The target was the putative addiction module antidote protein from Paracoccus.

Target sequence: MTIDTTPSAAAKCLGDPEAHAVLLRDALQTGDAGFIAQTLGEIVRARGVSQVARDAGLSREALYRVLSATGNPKLSTLLGVTKALNIRLEASAIPPE

Starting antibody Fv, numbered sequentially along each chain: VH: EVQLVQSGGDLVQPGGSLRLSCAVSGFTFRYSRMTWVRQAPGRGLEWVSLILTPRIIVYADSVKGRFTISRDNSKNTLYLQMNSLRVEDTAVYYCARINSFIGDPPGTHYWGQGTLVTVSS VL: DIQMTQSPSALSASVGDRVTITCQASQDTDGWLNWYQQKPGKAPKLLIYDASNLQTGVPSRFSGGGSGTDFTFTISSLQPEDIATYYCHQGLLFLNTFGQGTKVELK

The predicted pose of the binder on its target:
């Protein structure tokens, strides 16, 4: 007996560029470089590693290495990858405590 | 070193409620994607729920509106609150981290030991 | 949505036989296909990750292959301890989908 367990609506949302931007924003708020790199790598996997690597000017191998939890991507790599994902980075002030 | 220790399984009547717990050690829990998978007796594996962030929580259609996944990062614990239980919810429930990230070390797939939930009158 | 179809649903084979199980995805998985072994009362055990990579500590008689939508899992020489149910699994798009399972029995 075959049972379909694939979630339908949530899968579509997780493939959506807006949802990817929310994921990255949540990761950035942690301030943890390893988690941020890892989250960006997850988004790249969802969008297609070969296509993003090509658009960012990196090999697949280089992309795997820099977007791991132990990776330390250069700022240029971060900007190139987010541009390839059609994600714009913005800054906002944090209210004083 | 990695441990996912489950608790909270029980025998309950239809319409009842139960909360499953999964205590995690051996990896950074706070940012990990966590999931529940269940297996009815003699049946295959069925994905139940996944939590990514407080904004992104996903449920299988069979449990929507009845089950709630949550996490307490201060206690490194994952939860599944099950309400309005039905006989067909009888299964072994596994907590797991089985979605690999790009560049994860090989074998970054972890399962809890499973806990039995029996729903019968 | 990604649907995973395993074939066959069950098989019987003798010790030493080559066993092949197939898994077909409804769409390209970008190589995110894993194979699990499960024995009664136990959690699933990862054997093959990302289509063809052998997990540490898994005997070399197990192998995986394929790409796109069509994947295979092979036991080159069946042993008595390989009697189990085998599942393919994919995690593309942050989700988990399992095949329905293939029960392998000793003839």
């Amino acid at each position: 007996m075959t049972i379909d367990t694939t979630p339908s609506a949530a899968a579509k949302c997780l493939g959506d560029p807006e949802a990817h931007a929310v994921l990255l924003r949540d990761a950035l708020q942690t301030g943890d470089a390893g988690f941020i790199a890892q989250t960006l790598g997850e988004i790249v996997r969802a969008r297609g590693v070969s296509q993003v690597a090509r658009d960012a000017g990196l090999s697949r191998e280089a992309l795997y290495r820099v977007l791991s939890a132990t990776g330390n991507p250069k700022l240029s790599t971060l900007l190139g990858v987010t541009k390839a994902l059609n994600i714009r980075l913005e800054a906002s002030a944090i209210p004083p405590e | 070193e990695v441990q996912l220790v489950q608790s909270g399984g029980d025998l309950v009547q239809p319409g009842g409620s139960l909360r499953l717990s999964c205590a995690v050690s051996g990896f950074t829990f706070r940012y990990s994607r966590m999931t529940w998978v269940r297996q009815a007796p003699g049946r295959g594996l069925e994905w139940v729920s996944l939590i990514l962030t407080p904004r992104i929580i996903v449920y299988a259609d069979s449990v929507k509106g009845r089950f709630t996944i949550s996490r307490d990062n201060s206690k490194n614990t994952l939860y599944l609150q099950m309400n309005s239980l039905r006989v067909e919810d009888t299964a072994v429930y596994y907590c797991a981290r089985i979605n690999s990230f790009i560049g994860d070390p090989p074998g970054t797939h972890y399962w809890g030991q499973g806990t039995l939930v029996t729903v019968s009158s | 949505d990604i649907q995973m179809t395993q074939s066959p649903s069950a098989l019987s084979a003798s010790v030493g036989d080559r066993v092949t199980i197939t898994c077909q995805a409804s769409q390209d998985t970008d190589g995110w296909l894993n194979w699990y072994q499960q024995k009664p009362g136990k959690a699933p055990k990862l054997l093959i990750y990302d289509a063809s990579n052998l997990q540490t500590g898994v005997p070399s008689r197990f192998s995986g292959g394929g790409s796109g939508t069509d994947f295979t899992f092979t036991i080159s020489s069946l042993q008595p301890e390989d009697i189990a149910t085998y599942y393919c699994h994919q995690g593309l798009l942050f989700l988990n989908t399992f095949g329905q399972g293939t029960k392998v029995e000793l003839k």

All structures and outcomes described here were predicted, and none rests on a measurement.

## Candidate 1

VL D50Q left predicted affinity about the same, and the starting design remained the parent. Neither aspartate nor glutamine at this CDR-L2 position made a persistent contact with the target, which may explain why the charge was dispensable in this parent.

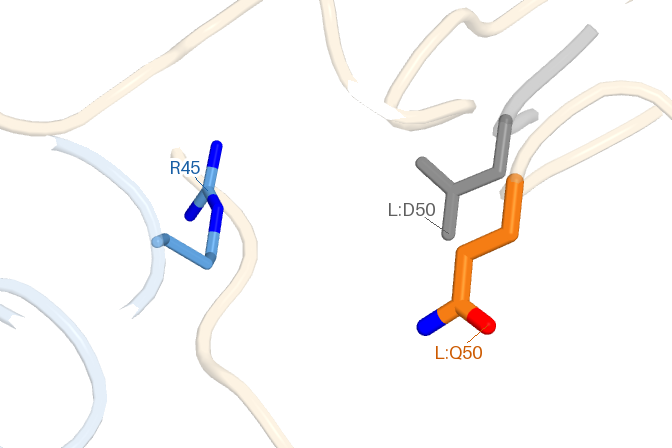
VL D50Q and target R45, with the old side chain in gray, the new one in orange and the target residue in blue. Throughout, dashed lines are the polar contacts of just the one model drawn; the discussion ignores those that don't recur across predictions.

## Candidate 2

VH R33I ranked worse than the parent and was dropped. The CDR-H1 arginine had formed a salt bridge with target E42, whereas the isoleucine could not be placed reliably. A short, nonpolar side chain cannot pair with a carboxylate, so loss of the bridge was a plausible cause.

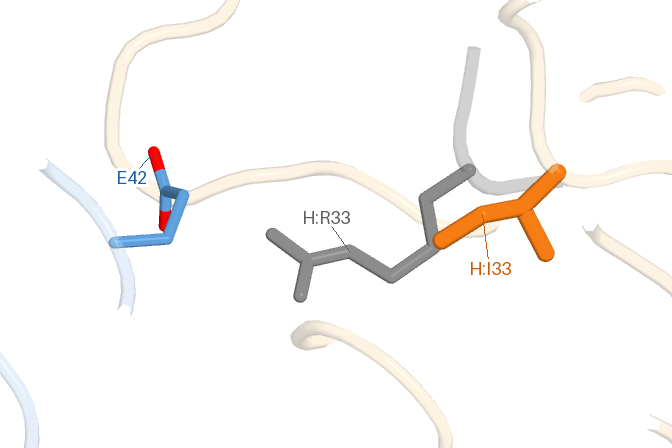
VH R33I, shown with target E42.

## Candidate 3

With VL G31D, predicted affinity increased, and this candidate became the parent. The CDR-L1 glycine had no lasting contact, but aspartate formed a salt bridge with target R45. Elsewhere, VH T53 and P54 gained packing against target F35, and VH R55 no longer lay close to the like charge of target R25. The new charge pair was the most direct explanation, although these adjustments may have contributed.

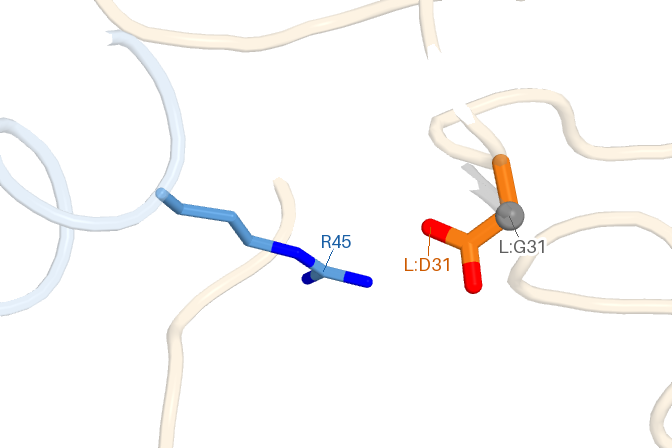
VL G31D, shown with target R45.

## Candidate 4

The VH R30S candidate was expected to be a weaker binder and was not kept. Arginine at this CDR-H1 position had made a salt bridge with target D32, while the short, neutral serine found no consistent partner. This suggested that the acidic site favored a long, positive side chain.

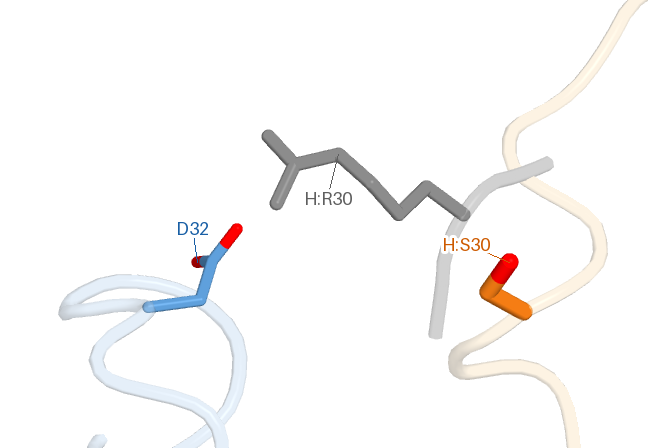
VH R30S with target D32.

## Candidate 5

VH F101L made the design less likely to bind, by the model, and was discarded. In CDR-H3, phenylalanine had rested against target Q38 and E42; leucine reached only Q38. Neighboring VH I102 also lost target L67, while gaining R45. The broad ring probably covered this helical surface better than the smaller, branched side chain.

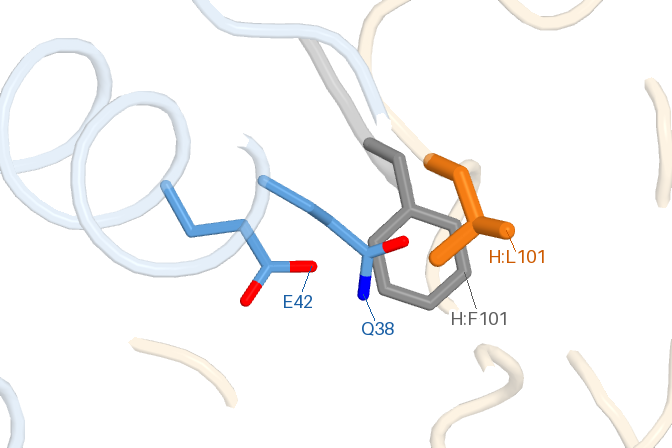
VH F101L with target Q38 and E42.

## Candidate 6

After VH I102K, predicted affinity decreased, so the parent was retained. The CDR-H3 isoleucine had packed against target G41, Y64 and L67. Of these, lysine kept only Y64, and it brought its positive charge near target R60. Poorer nonpolar packing and charge repulsion were both likely penalties.

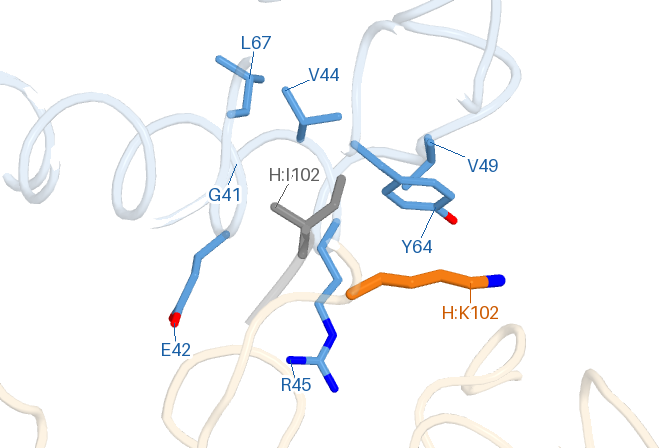
VH I102K with target residues including G41, V49, Y64 and L67.

## Candidate 7

VL F94Y ranked worse and was set aside. The CDR-L3 phenylalanine had contacted target A10, C13, A19 and L23, whereas tyrosine lost the alanines. The hydrogen bond from VH T53 to target D26 also disappeared. The added hydroxyl may have been hard to accommodate on this largely nonpolar surface.

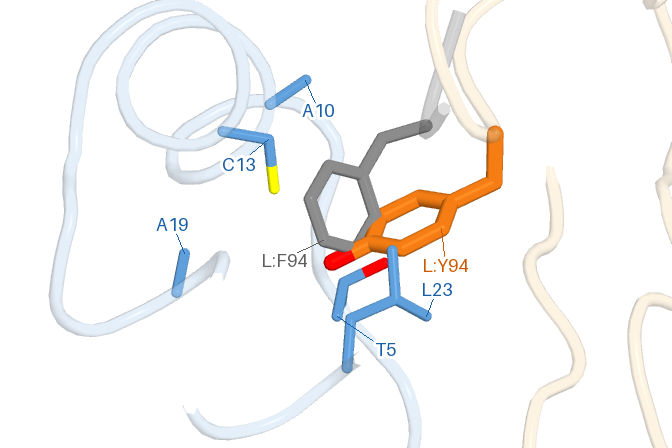
VL F94Y with target T5, A10, C13, A19 and L23.

## Candidate 8

Together, VL W32A and VL L93G gave a design expected to be a weaker binder, and neither was kept. The CDR-L1 tryptophan had lain against target R45, and the CDR-L3 leucine against target L14, E42, I43 and A46. Alanine merely grazed R45, glycine hardly reached A46, and the binder shifted on the target. Lost bulk probably mattered, but this candidate could not separate the two changes.

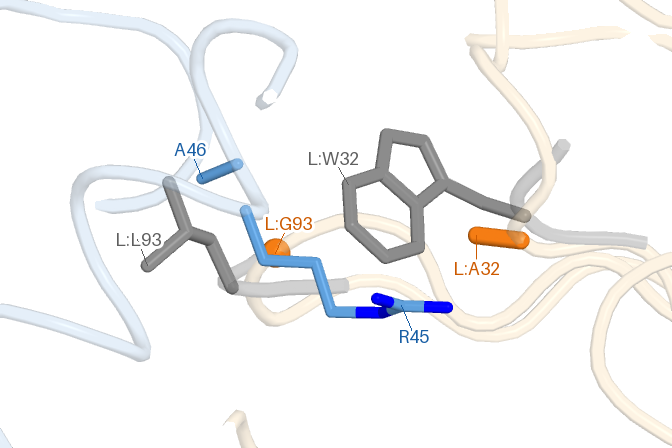
VL W32A and VL L93G with target R45 and A46, the old binder superimposed on the new pose.

## Candidate 9

VH Y31R with VH T53S increased predicted affinity, and both entered the parent. In CDR-H1, tyrosine had packed against target T30, D32 and F35. Arginine instead formed a salt bridge with target D32, lay against G34 and F35, and made a backbone hydrogen bond with Q38. In CDR-H2, serine preserved threonine's hydrogen bond and packing with target D26 but lost F35. Charge pairing offered a plausible explanation, though this comparison alone could credit neither change.

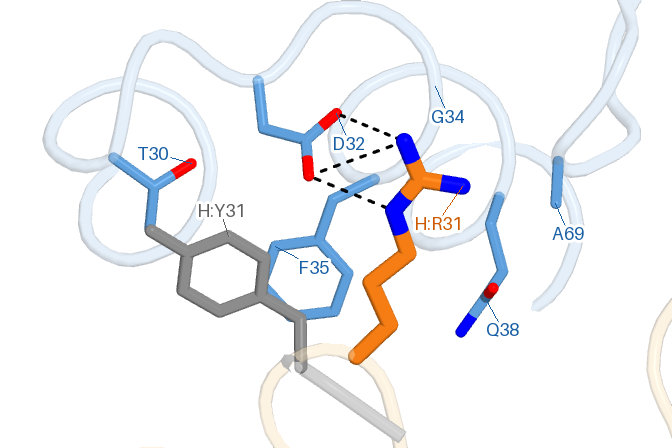
VH Y31R with target residues including D32, G34, F35 and Q38.

## Candidate 10

The combination of VL Q27G and VL L93V ranked about level with the parent and was not adopted. VL position 27, in CDR-L1, had no stable contact before or after. At VL position 93, leucine had touched target L23, E42, I43 and A46, while valine retained only E42. A smaller hydrophobic side chain thus appeared tolerable despite the reduced packing.

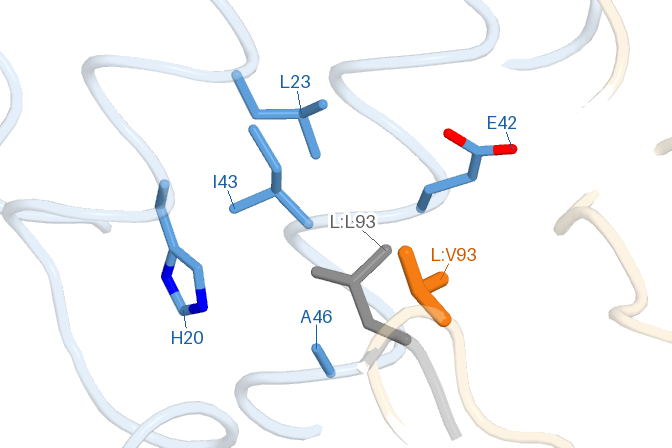
VL L93V with target H20, L23, E42, I43 and A46.

## Candidate 11

VH R55F had little effect on predicted affinity, and the parent stood. The CDR-H2 arginine had packed against target V22 and D26, with a salt bridge and a backbone hydrogen bond to D26, but also sat near target R25. Phenylalanine only brushed V22, D26 and the target's N terminus. Relief of repulsion, along with a new salt bridge from VL D30 to target R60, may have offset the losses.

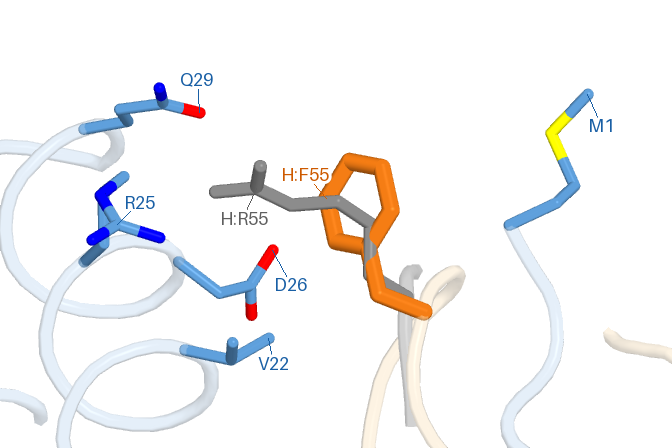
VH R55F with target M1, V22, R25, D26 and Q29.

## Candidate 12

A design carrying VH Y59F and VH D104M was about as likely to bind as the parent, by the model, and was not taken forward. The CDR-H2 tyrosine had rested on target T5, while phenylalanine made only glancing contact with target T2 and T5. VH position 104, in CDR-H3, had no regular partner with either residue. Both positions seemed peripheral.

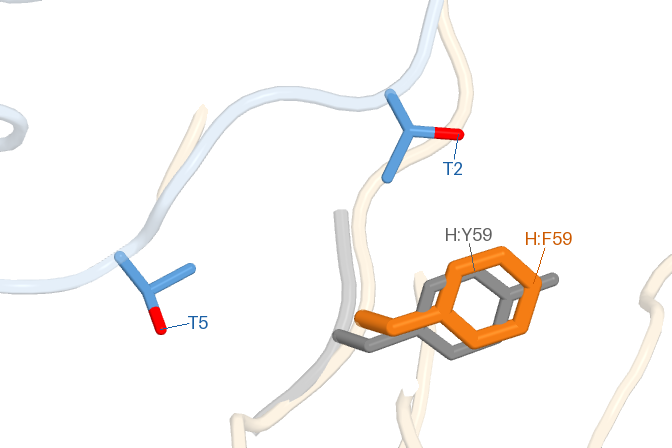
VH Y59F with target T2 and T5.

## Candidate 13

VL W32Y ranked about the same, leaving the parent unchanged. Like tryptophan, tyrosine packed against target R45, and VL D30 gained a salt bridge with target R60. Aromatic faces commonly associate with arginine, and either ring appeared adequate here.

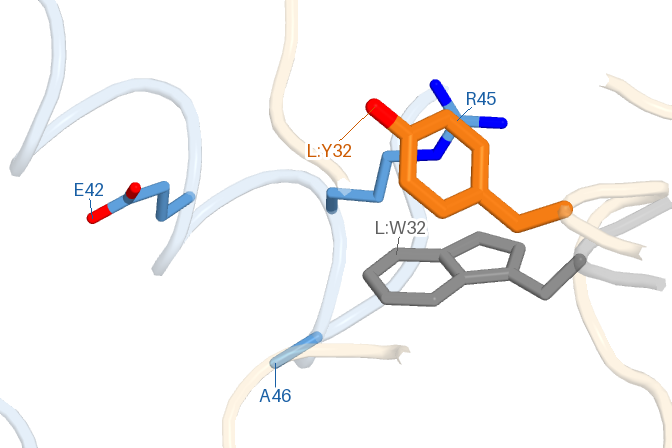
VL W32Y with target E42, R45 and A46.

## Candidate 14

The reversion VH R31Y decreased predicted affinity, so arginine stayed. Tyrosine returned to packing against target T30, D32 and F35, without the salt bridge to D32 or the hydrogen bond to Q38. Adjacent VH R30 also lost its bridge to target D32. Because VH S53 was retained, this comparison isolated a benefit of VH R31, probably from its polar contacts.

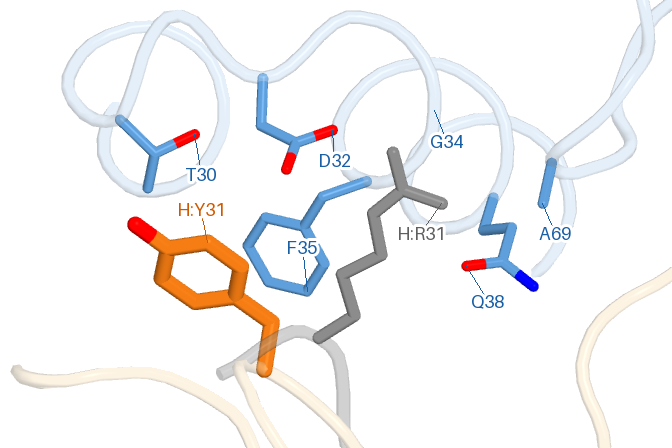
VH R31Y with target residues including T30, D32, F35 and Q38.

## Candidate 15

VH P105G was expected to give a stronger binder and was carried into the parent. Neither residue at this CDR-H3 position held a contact with the target, and elsewhere VL L95 lost its packing against target L14. The contacts did not explain the gain. Glycine may have allowed a loop conformation that proline restricted.

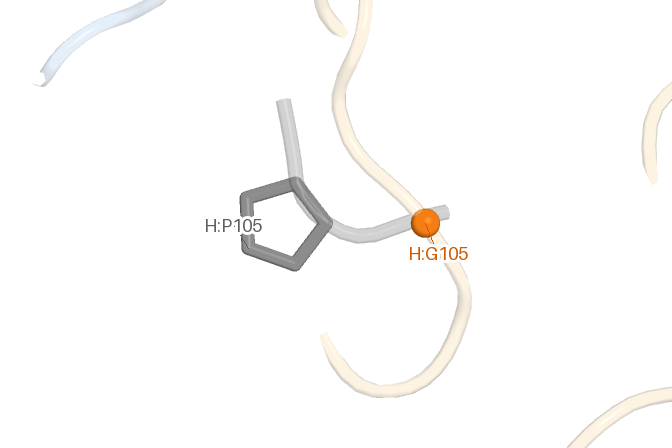
VH P105G, with no target residue near enough to be drawn.

## Candidate 16

With VH G103D, predicted affinity was essentially unchanged, and the parent was kept. The CDR-H3 glycine had skimmed target Y64, and aspartate made similarly marginal contact with target Q38 and A69. The added carboxylate gained no salt bridge and apparently offered little.

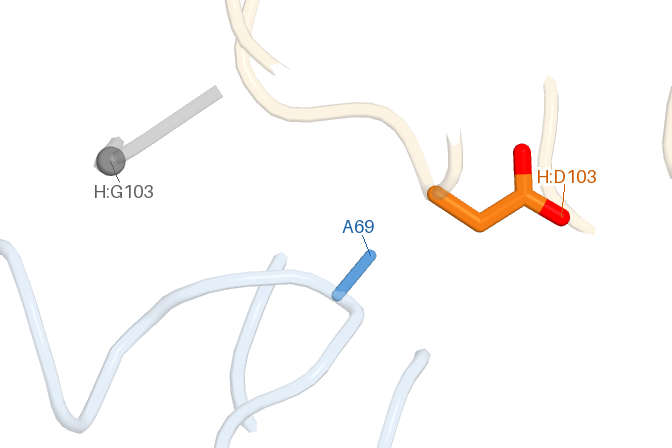
VH G103D with target A69, the old binder superimposed on the new pose.

## Candidate 17

On its own, VL L93G ranked worse and was rejected. Leucine had packed against target L23, E42 and A46, and its main chain had hydrogen-bonded to that of target C13. Glycine made only faint contact with target L14 and A46, and the binder again shifted. Since valine had been tolerated in candidate 10, this position probably needed some hydrophobic bulk, or a backbone less flexible than glycine's, to seat CDR-L3.

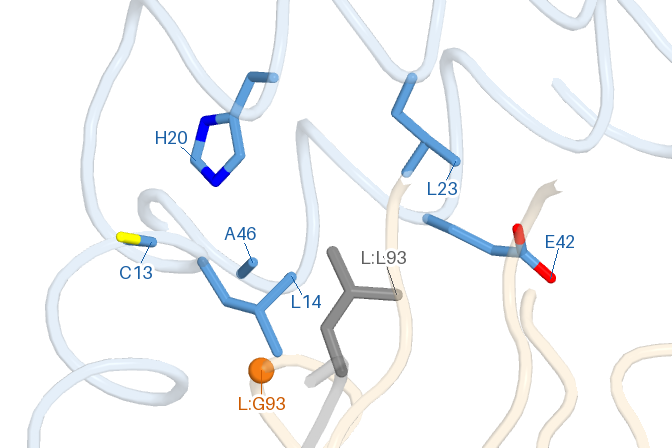
VL L93G with target residues including C13, L23, E42 and A46.

## Candidate 18

VH R55K combined with VL D50S made binding less likely, by the model, and neither was retained. Lysine kept the packing against target V22 and D26 and the salt bridge to D26, but lost the backbone hydrogen bond. Serine removed a salt bridge that VL D50 made with target R45 in this parent, and the binding pose moved. That bridge had been absent when VL D50Q proved neutral, and VH R55F had been tolerated, so its loss was a plausible cause. Neither change was isolated, however.

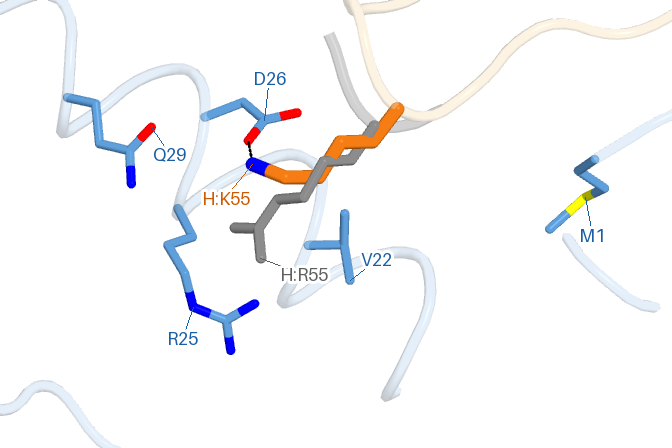
VH R55K with target M1, V22, R25, D26 and Q29.

## Final design

The best design was candidate 15, which carried VH Y31R, VH T53S, VH P105G and VL G31D. It ranked far better than the starting design, and its interface was predicted with moderate confidence.

Final sequence: VH: EVQLVQSGGDLVQPGGSLRLSCAVSGFTFRRSRMTWVRQAPGRGLEWVSLILSPRIIVYADSVKGRFTISRDNSKNTLYLQMNSLRVEDTAVYYCARINSFIGDGPGTHYWGQGTLVTVSS VL: DIQMTQSPSALSASVGDRVTITCQASQDTDDWLNWYQQKPGKAPKLLIYDASNLQTGVPSRFSGGGSGTDFTFTISSLQPEDIATYYCHQGLLFLNTFGQGTKVELK

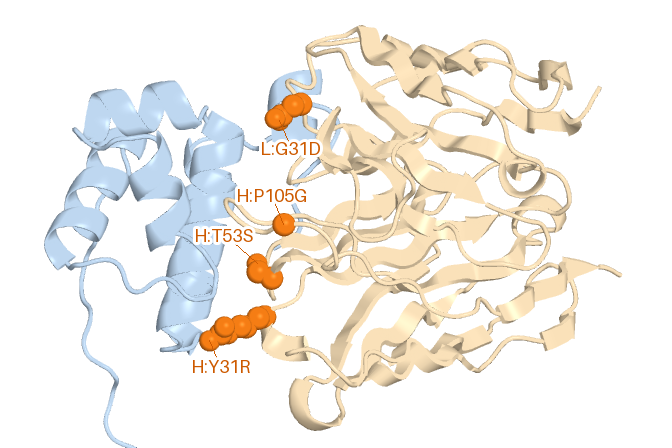
The final complex, with the target in pale blue, the binder in pale orange and side chains that differ from the start as orange spheres.

## What the predictions favored

The predictions favored charges matched to the local target surface: arginines at VH 30 and 31 facing target D32, arginine at VH 33 facing target E42, and aspartate at VL 31 facing target R45. That target arginine also accepted tryptophan or tyrosine at VL 32, and its later pairing with VL D50 may have helped. Near target D26, serine or threonine at VH 53 supplied a hydrogen bond, while the salt bridge from VH R55 appeared replaceable.

For packing, the preferred residues were phenylalanine at VH 101 against target Q38 and E42, isoleucine at VH 102 against target G41, V49, Y64 and L67, and phenylalanine at VL 94 around target C13 and A19. VL 93 was suited by leucine, with valine apparently tolerated. Glycine was favored over proline at VH 105, despite having no direct contact.

The changes to avoid, by these predictions, were removing the CDR-H1 arginines, shrinking VH F101 to leucine, placing a positive charge at VH 102, adding a hydroxyl to VL F94 and reducing VL L93 to glycine.